# Swapping side chains on a minibinder for the Shigella flexneri lipoprotein carrier

This site on the outer-membrane lipoprotein carrier protein of Shigella flexneri posed a mixed chemical problem. Hydrophobic side chains lay across its strands and loops among polar and acidic ones, so a binder had to cover greasy surface without stranding charges away from water. The structures here were computed, and so was every verdict on binding; nothing was measured.

Target sequence: DAASDLKSRLDKVSSFHASFTQKVTDGSGAAVQEGQGDLWVKRPNLFNWHMTQPDESILVSDGKTLWFYNPFVEQATATWLKDATGNTPFMLIARNQSSDWQQYNIKQNGDDFVLTPKASNGNLKQFTINVGRDGTIHQFSAVEQDDQRSSYQLKSQQNGAVDAAKFTFTPPQGVTVDDQRK

Starting minibinder, with two helices in 63 residues: EPDYNRPFTYDDFREAEKLQIALRRLLRRMRENGGNDPDDQRELRRLERRTEDLLEYYRRARQ

Structure prediction before any mutation:
Amino acid sequence: DAASDLKSRLDKVSSFHASFTQKVTDGSGAAVQEGQGDLWVKRPNLFNWHMTQPDESILVSDGKTLWFYNPFVEQATATWLKDATGNTPFMLIARNQSSDWQQYNIKQNGDDFVLTPKASNGNLKQFTINVGRDGTIHQFSAVEQDDQRSSYQLKSQQNGAVDAAKFTFTPPQGVTVDDQRK
Amino acid sequence: EPDYNRPFTYDDFREAEKLQIALRRLLRRMRENGGNDPDDQRELRRLERRTEDLLEYYRRARQ
């Protein structure tokens, strides 16, 4: 079925790096932001999501701890990865867990997958992804409950080993650390 | 009154990201419109208040 095909395609590549561009539109379709960043993944459960433009935002998983850092809030937060919800498109992609995909109705047309939540209590209204049989991700997007659509075009996906340092977060000098791991 | 004893969550992190996007869009619109639209000025005050609440929560959540 579509869910197992999606998971199988994403599992073709155990580690990779991709750069991306971001476009955000509101519910009327008007452009509200363009950005860029990078995604590094090493399955299972290691990832680094780093938006660099227009504002920096960083999420890093070392397999147990998920670090959140946005300089706007001047604080880095550590939490257990197992307690995080899969409420962003890159986390769905990086985690690639059957339990996450089972929470969606999935329509497939070739390499295009459109996912709609079965329940209306999550953060996403829709997730889409174009991923080939070889595991190459070309594009993904999400519509959130406020009707914003964030679309990501991957410019290159380079499969293979990723420097382990990408999956370790070191708070910048002077940044307060909020350790929520209990 | 905000409950500063509750743990900071990923949803709070997402709120910060959404505020940044909303502020950027509003400021771009105000630049394009000359900044005199009362509805834009009202929305700016609203977003600033939301930002202040979130930042105060961030500063206290570690206590």

Each trial altered the best design so far, and swaps were carried forward only if they improved on it. Swapped residues always belonged to the binder.

## Trial 1: Leu55 to Lys

Leu55, in helix 2, rested against target Val73. With lysine there, the modelled interaction was about the same. Lys55 kept that contact and added a salt bridge to target Glu74, whose benefit may have been offset by the cost of shedding water.

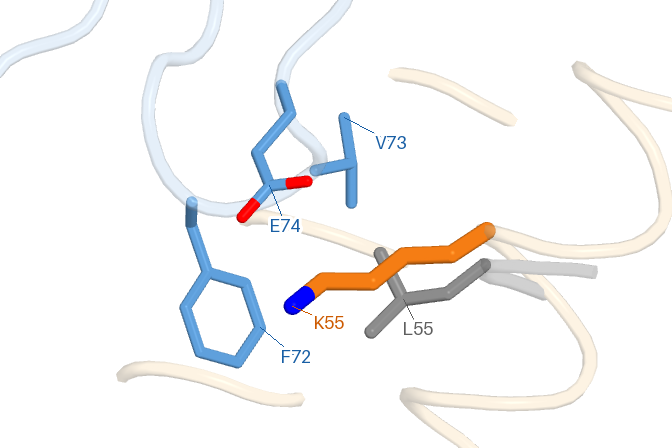
Leu55 to Lys, with the old side chain gray, the new one orange, and target Phe72, Val73 and Glu74 blue. Only one of the repeated predictions is pictured each time, with dashes for its possible hydrogen bonds; a bond that most other predictions lack is treated as absent in the text.

## Trial 2: Arg25 to Lys

In helix 1, Arg25 paired with the target's Asp26 and lay against its Val32. The swap left predicted binding essentially unchanged. Lysine preserved both contacts, so either cation seemed to serve.

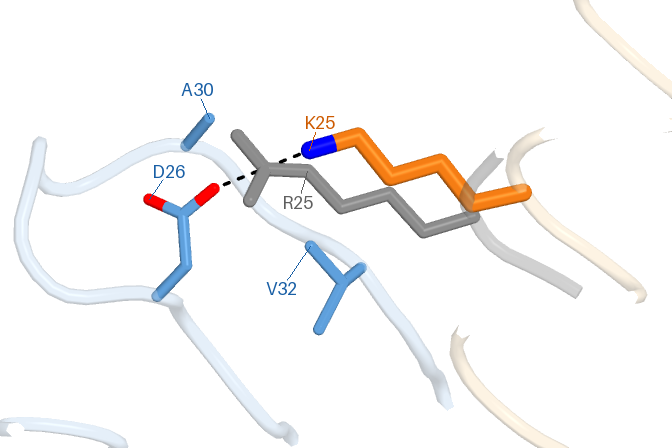
Arg25 to Lys beside target Asp26, Ala30 and Val32.

## Trial 3: Ala16 to Ile

Ala16, in helix 1, only grazed target Phe72 and Val73. The modelled interaction got stronger, and Ile16 was kept. It settled against Val73, probably filling space that a methyl group had left open.

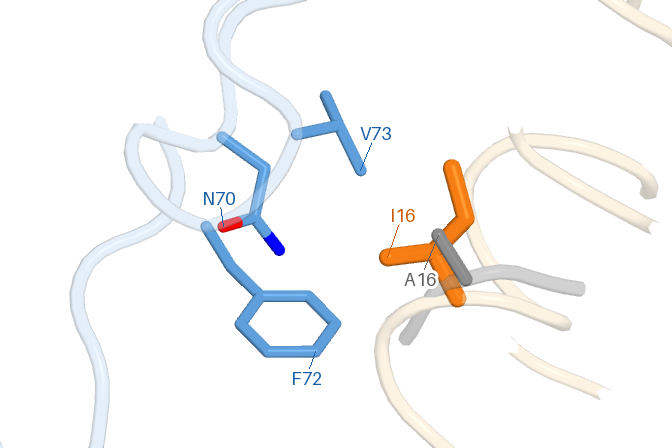
Ala16 to Ile near target Asn70, Phe72 and Val73.

## Trial 4: Ala61 to Arg

Near the end of helix 2, Ala61 had no lasting contact with the target. Arginine strengthened the modelled interaction and was carried forward. It merely brushed target Asp178 and Gln180, so attraction to the nearby acid was a likelier reason than packing.

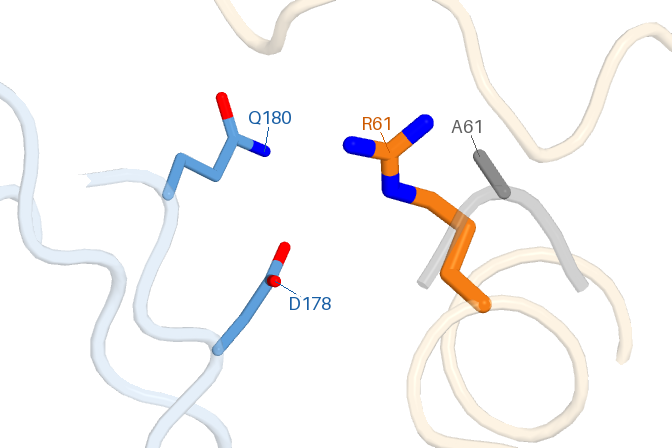
Ala61 to Arg with target Asp178 and Gln180.

## Trial 5: Asp11 to Ser and Arg14 to Thr

Early in helix 1, Asp11 skimmed target Asn123, while Arg14 formed a salt bridge to target Glu144 and a hydrogen bond to Ser150. Together the swaps weakened the modelled interaction. Ser11 hydrogen-bonded to Asn123, but Thr14 found no steady partner. The lost ion pair may have mattered, though neither swap was tested alone.

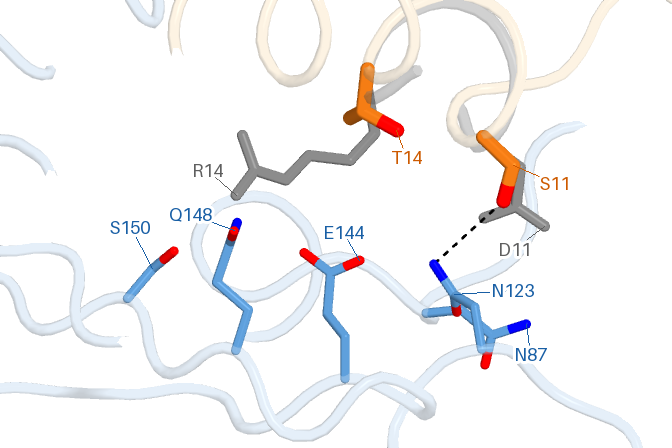
Asp11 to Ser and Arg14 to Thr near target Asn123, Glu144 and Ser150.

## Trial 6: Lys18 to Arg and Arg25 to Val

Lys18, in helix 1, bridged target Glu144 and Asp146, and Arg25 paired with target Asp26. The modelled interaction came out weaker. Arg18 kept its bridges and added a hydrogen bond to target Asn123, whereas Val25 held only target Val32. Packing was also lost at binder Phe8, Phe13 and Ile16, leaving no single clear cause.

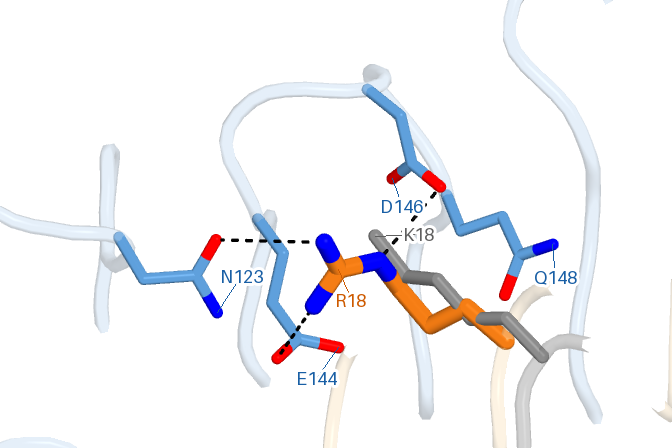
Lys18 to Arg among target Asn123, Glu144, Asp146 and Gln148.

## Trial 7: Phe13 to Tyr and Arg25 to Ala

Phe13, in helix 1, sat on target Ser57, Leu59, Phe68, Tyr69 and Asn70, while Arg25 still engaged target Asp26. Predicted binding weakened. Tyr13 hydrogen-bonded to the target's Thr77 and the backbone of Phe68 and Gln75, but left Ser57 and Leu59; Ala25 lost the salt bridge. Burying a hydroxyl may have been costly, although the swaps were not separated.

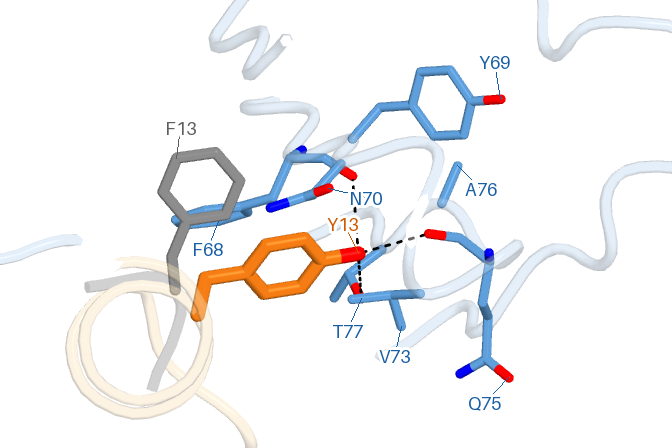
Phe13 to Tyr with target Phe68, Tyr69, Gln75 and Thr77.

## Trial 8: Glu17 to Gln and Arg25 to Val

Along helix 1, Glu17 hydrogen-bonded to target Ser57, and Arg25 met target Asp26 and Val32. The modelled interaction held about level, so neither swap was kept. Gln17 retained the hydrogen bond, and Val25 touched only Val32. The Asp26 bridge therefore looked dispensable, and its loss alone was a poor explanation for trials 6 and 7.

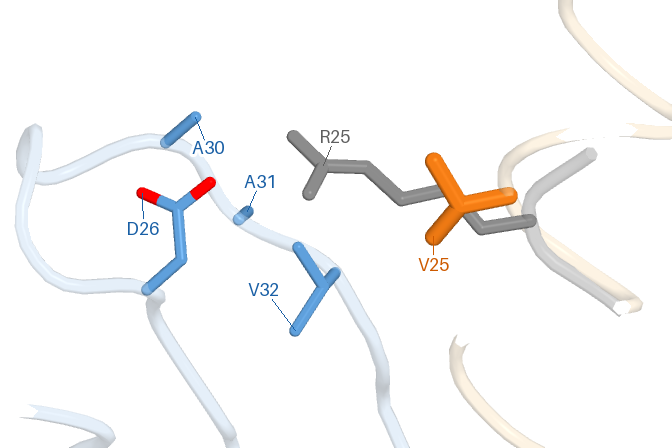
Arg25 to Val beside target Asp26 and Val32.

## Trial 9: Leu54 to Met and Leu55 to Lys

These helix 2 neighbours both faced target Val73, Leu54 making only glancing contact. The pair gave a stronger modelled interaction, and both swaps joined the best design so far. Met54 and Lys55 each lay against Val73. Since Lys55 had made no difference in trial 1, the flexible methionine was the likelier contributor, but it was never tried alone.

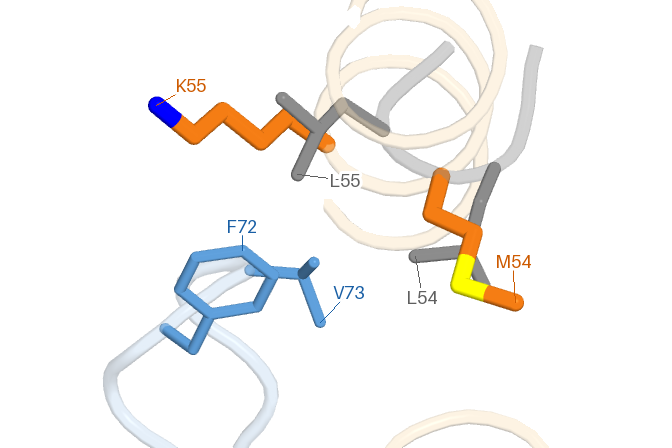
Leu54 to Met and Leu55 to Lys at target Phe72 and Val73.

## Trial 10: Ile16 to Val and Arg24 to Ile

Ile16 now touched target Asn70, Val73 and Gln75; farther along helix 1, Arg24 lay on target Pro54 and paired with Asp55. The modelled interaction became far weaker. Val16 no longer reached Gln75, and Ile24 kept Pro54 without the salt bridge. Both losses plausibly contributed.

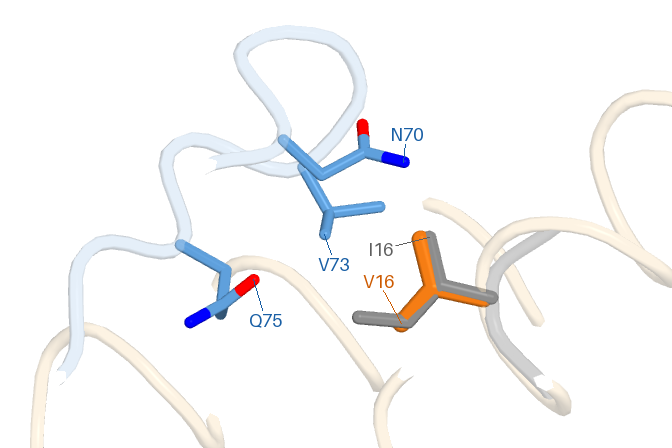
Ile16 to Val near target Asn70, Val73 and Gln75.

## Trial 11: Lys18 to Arg

Lys18 still bridged target Glu144 and Asp146. On its own, this swap made little difference to predicted binding and was not retained. Arginine formed the same bridges, suggesting that charge counted for more than shape here.

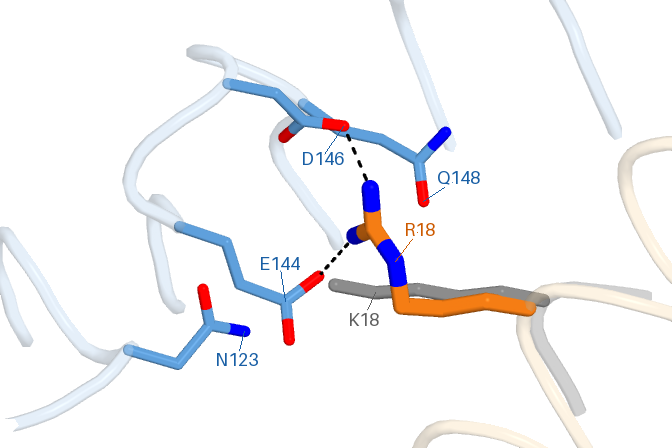
Lys18 to Arg beside target Glu144 and Asp146.

## Trial 12: Gln20 to Ile and Arg24 to Glu

Gln20, in helix 1, contacted target Asp55 and Phe72 and hydrogen-bonded to Asn70, while Arg24 paired with that same aspartate. A weaker modelled interaction resulted. Both new residues kept their packing, but the hydrogen bond and salt bridge vanished, and Glu24 may have repelled Asp55.

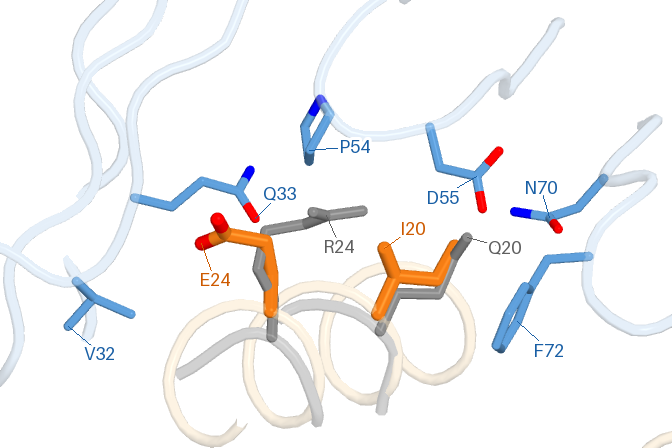
Gln20 to Ile and Arg24 to Glu with target Pro54, Asp55, Asn70 and Phe72.

## Trial 13: Phe13 to Ile

By now the Phe13 ring covered target Ser57, Leu59, Phe68, Tyr69 and Gln75. Isoleucine made the modelled interaction much weaker. It reached only Phe68, and binder Tyr10 lost contact with target Phe68 and Phe90. Hydrophobicity alone was apparently no substitute for a broad, flat ring.

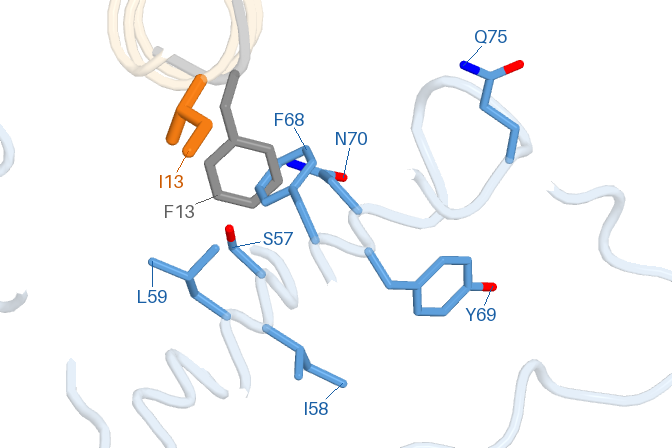
Phe13 to Ile over target Ser57, Leu59, Phe68 and Tyr69.

## Trial 14: Lys55 to Glu

Lys55 leaned on target Val73. Reversing its charge weakened predicted binding. Glu55 made no stable contact, perhaps because nearby target Glu74 repelled it, a penalty that neither leucine nor lysine would have paid.

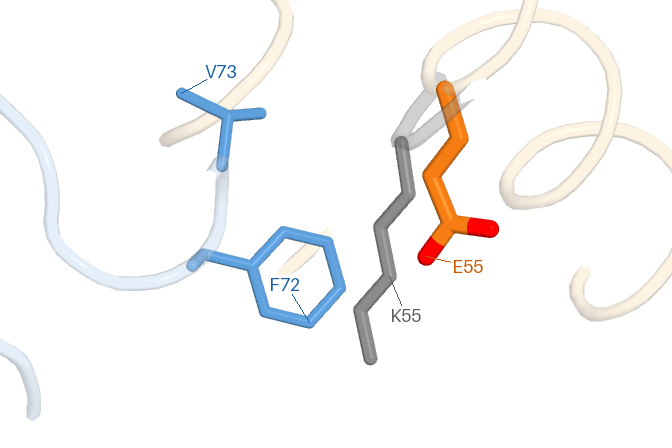
Lys55 to Glu near target Phe72 and Val73.

## Trial 15: Arg24 to Met

Arg24 combined packing against target Pro54 with its bridge to target Asp55. With methionine, the modelled interaction got weaker. Met24 held neither partner, which suggested that the positive charge anchored this position, consistent with trials 10 and 12.

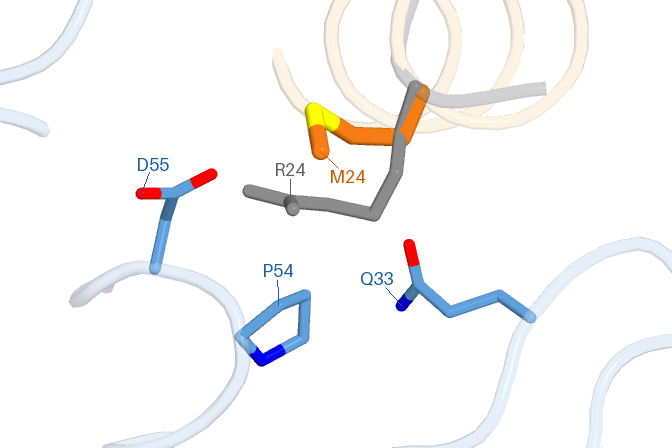
Arg24 to Met beside target Gln33, Pro54 and Asp55.

## Trial 16: Ile16 to Leu

Ile16 nestled among target Asn70, Val73 and Gln75. Its isomer weakened the modelled interaction. Leu16 traded Gln75 for target Phe72, and binder Phe8 and Phe13 also lost Gln75, so the position of the branch probably shaped the surrounding packing.

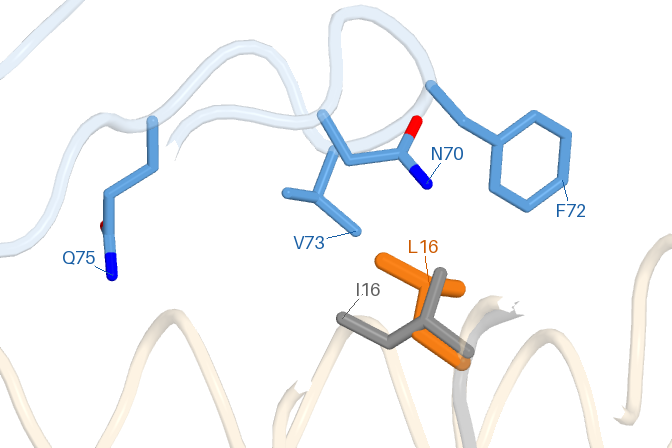
Ile16 to Leu among target Asn70, Phe72, Val73 and Gln75.

## The design with Ile16, Met54, Lys55 and Arg61

The best design overall came from trial 9 and combined Ala16 to Ile, Leu54 to Met, Leu55 to Lys and Ala61 to Arg. Its modelled interaction was far stronger than that of the starting design. In its confidently predicted interface, Arg61 formed a salt bridge to target Asp178.

Final sequence: EPDYNRPFTYDDFREIEKLQIALRRLLRRMRENGGNDPDDQRELRRLERRTEDMKEYYRRRRQ

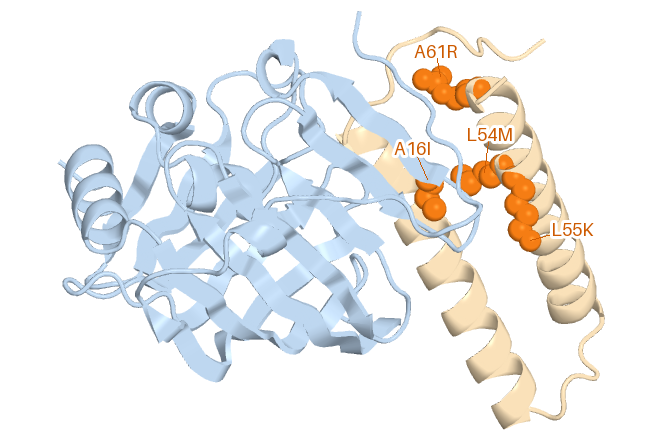
The whole final complex, with the target pale blue, the binder pale orange and side chains that differ from the start as orange spheres.

## What this target wants from a binder

The predictions favored a closely fitted hydrophobic centre. Binder Phe13, flanked by Phe8 and Tyr10, covered the target strands around Leu59 and Phe68, while binder Ile16, Met54 and Lys55 gathered around target Val73. Isoleucine suited position 16 better than alanine or leucine.

Around that centre, they favored cations facing the target's acids, most clearly Arg24 at Asp55 and Arg61 near Asp178. Binder Arg14 at target Glu144 and binder Gln20 at target Asn70 also looked worth keeping, though only paired swaps tested them. Lysine and arginine served about equally at binder positions 18 and 25.

The choices to avoid, by these predictions, were removing the ring at binder position 13, giving up the positive charge at 24 and placing an acid at 55. Added polar contacts alone did not guarantee stronger predicted binding.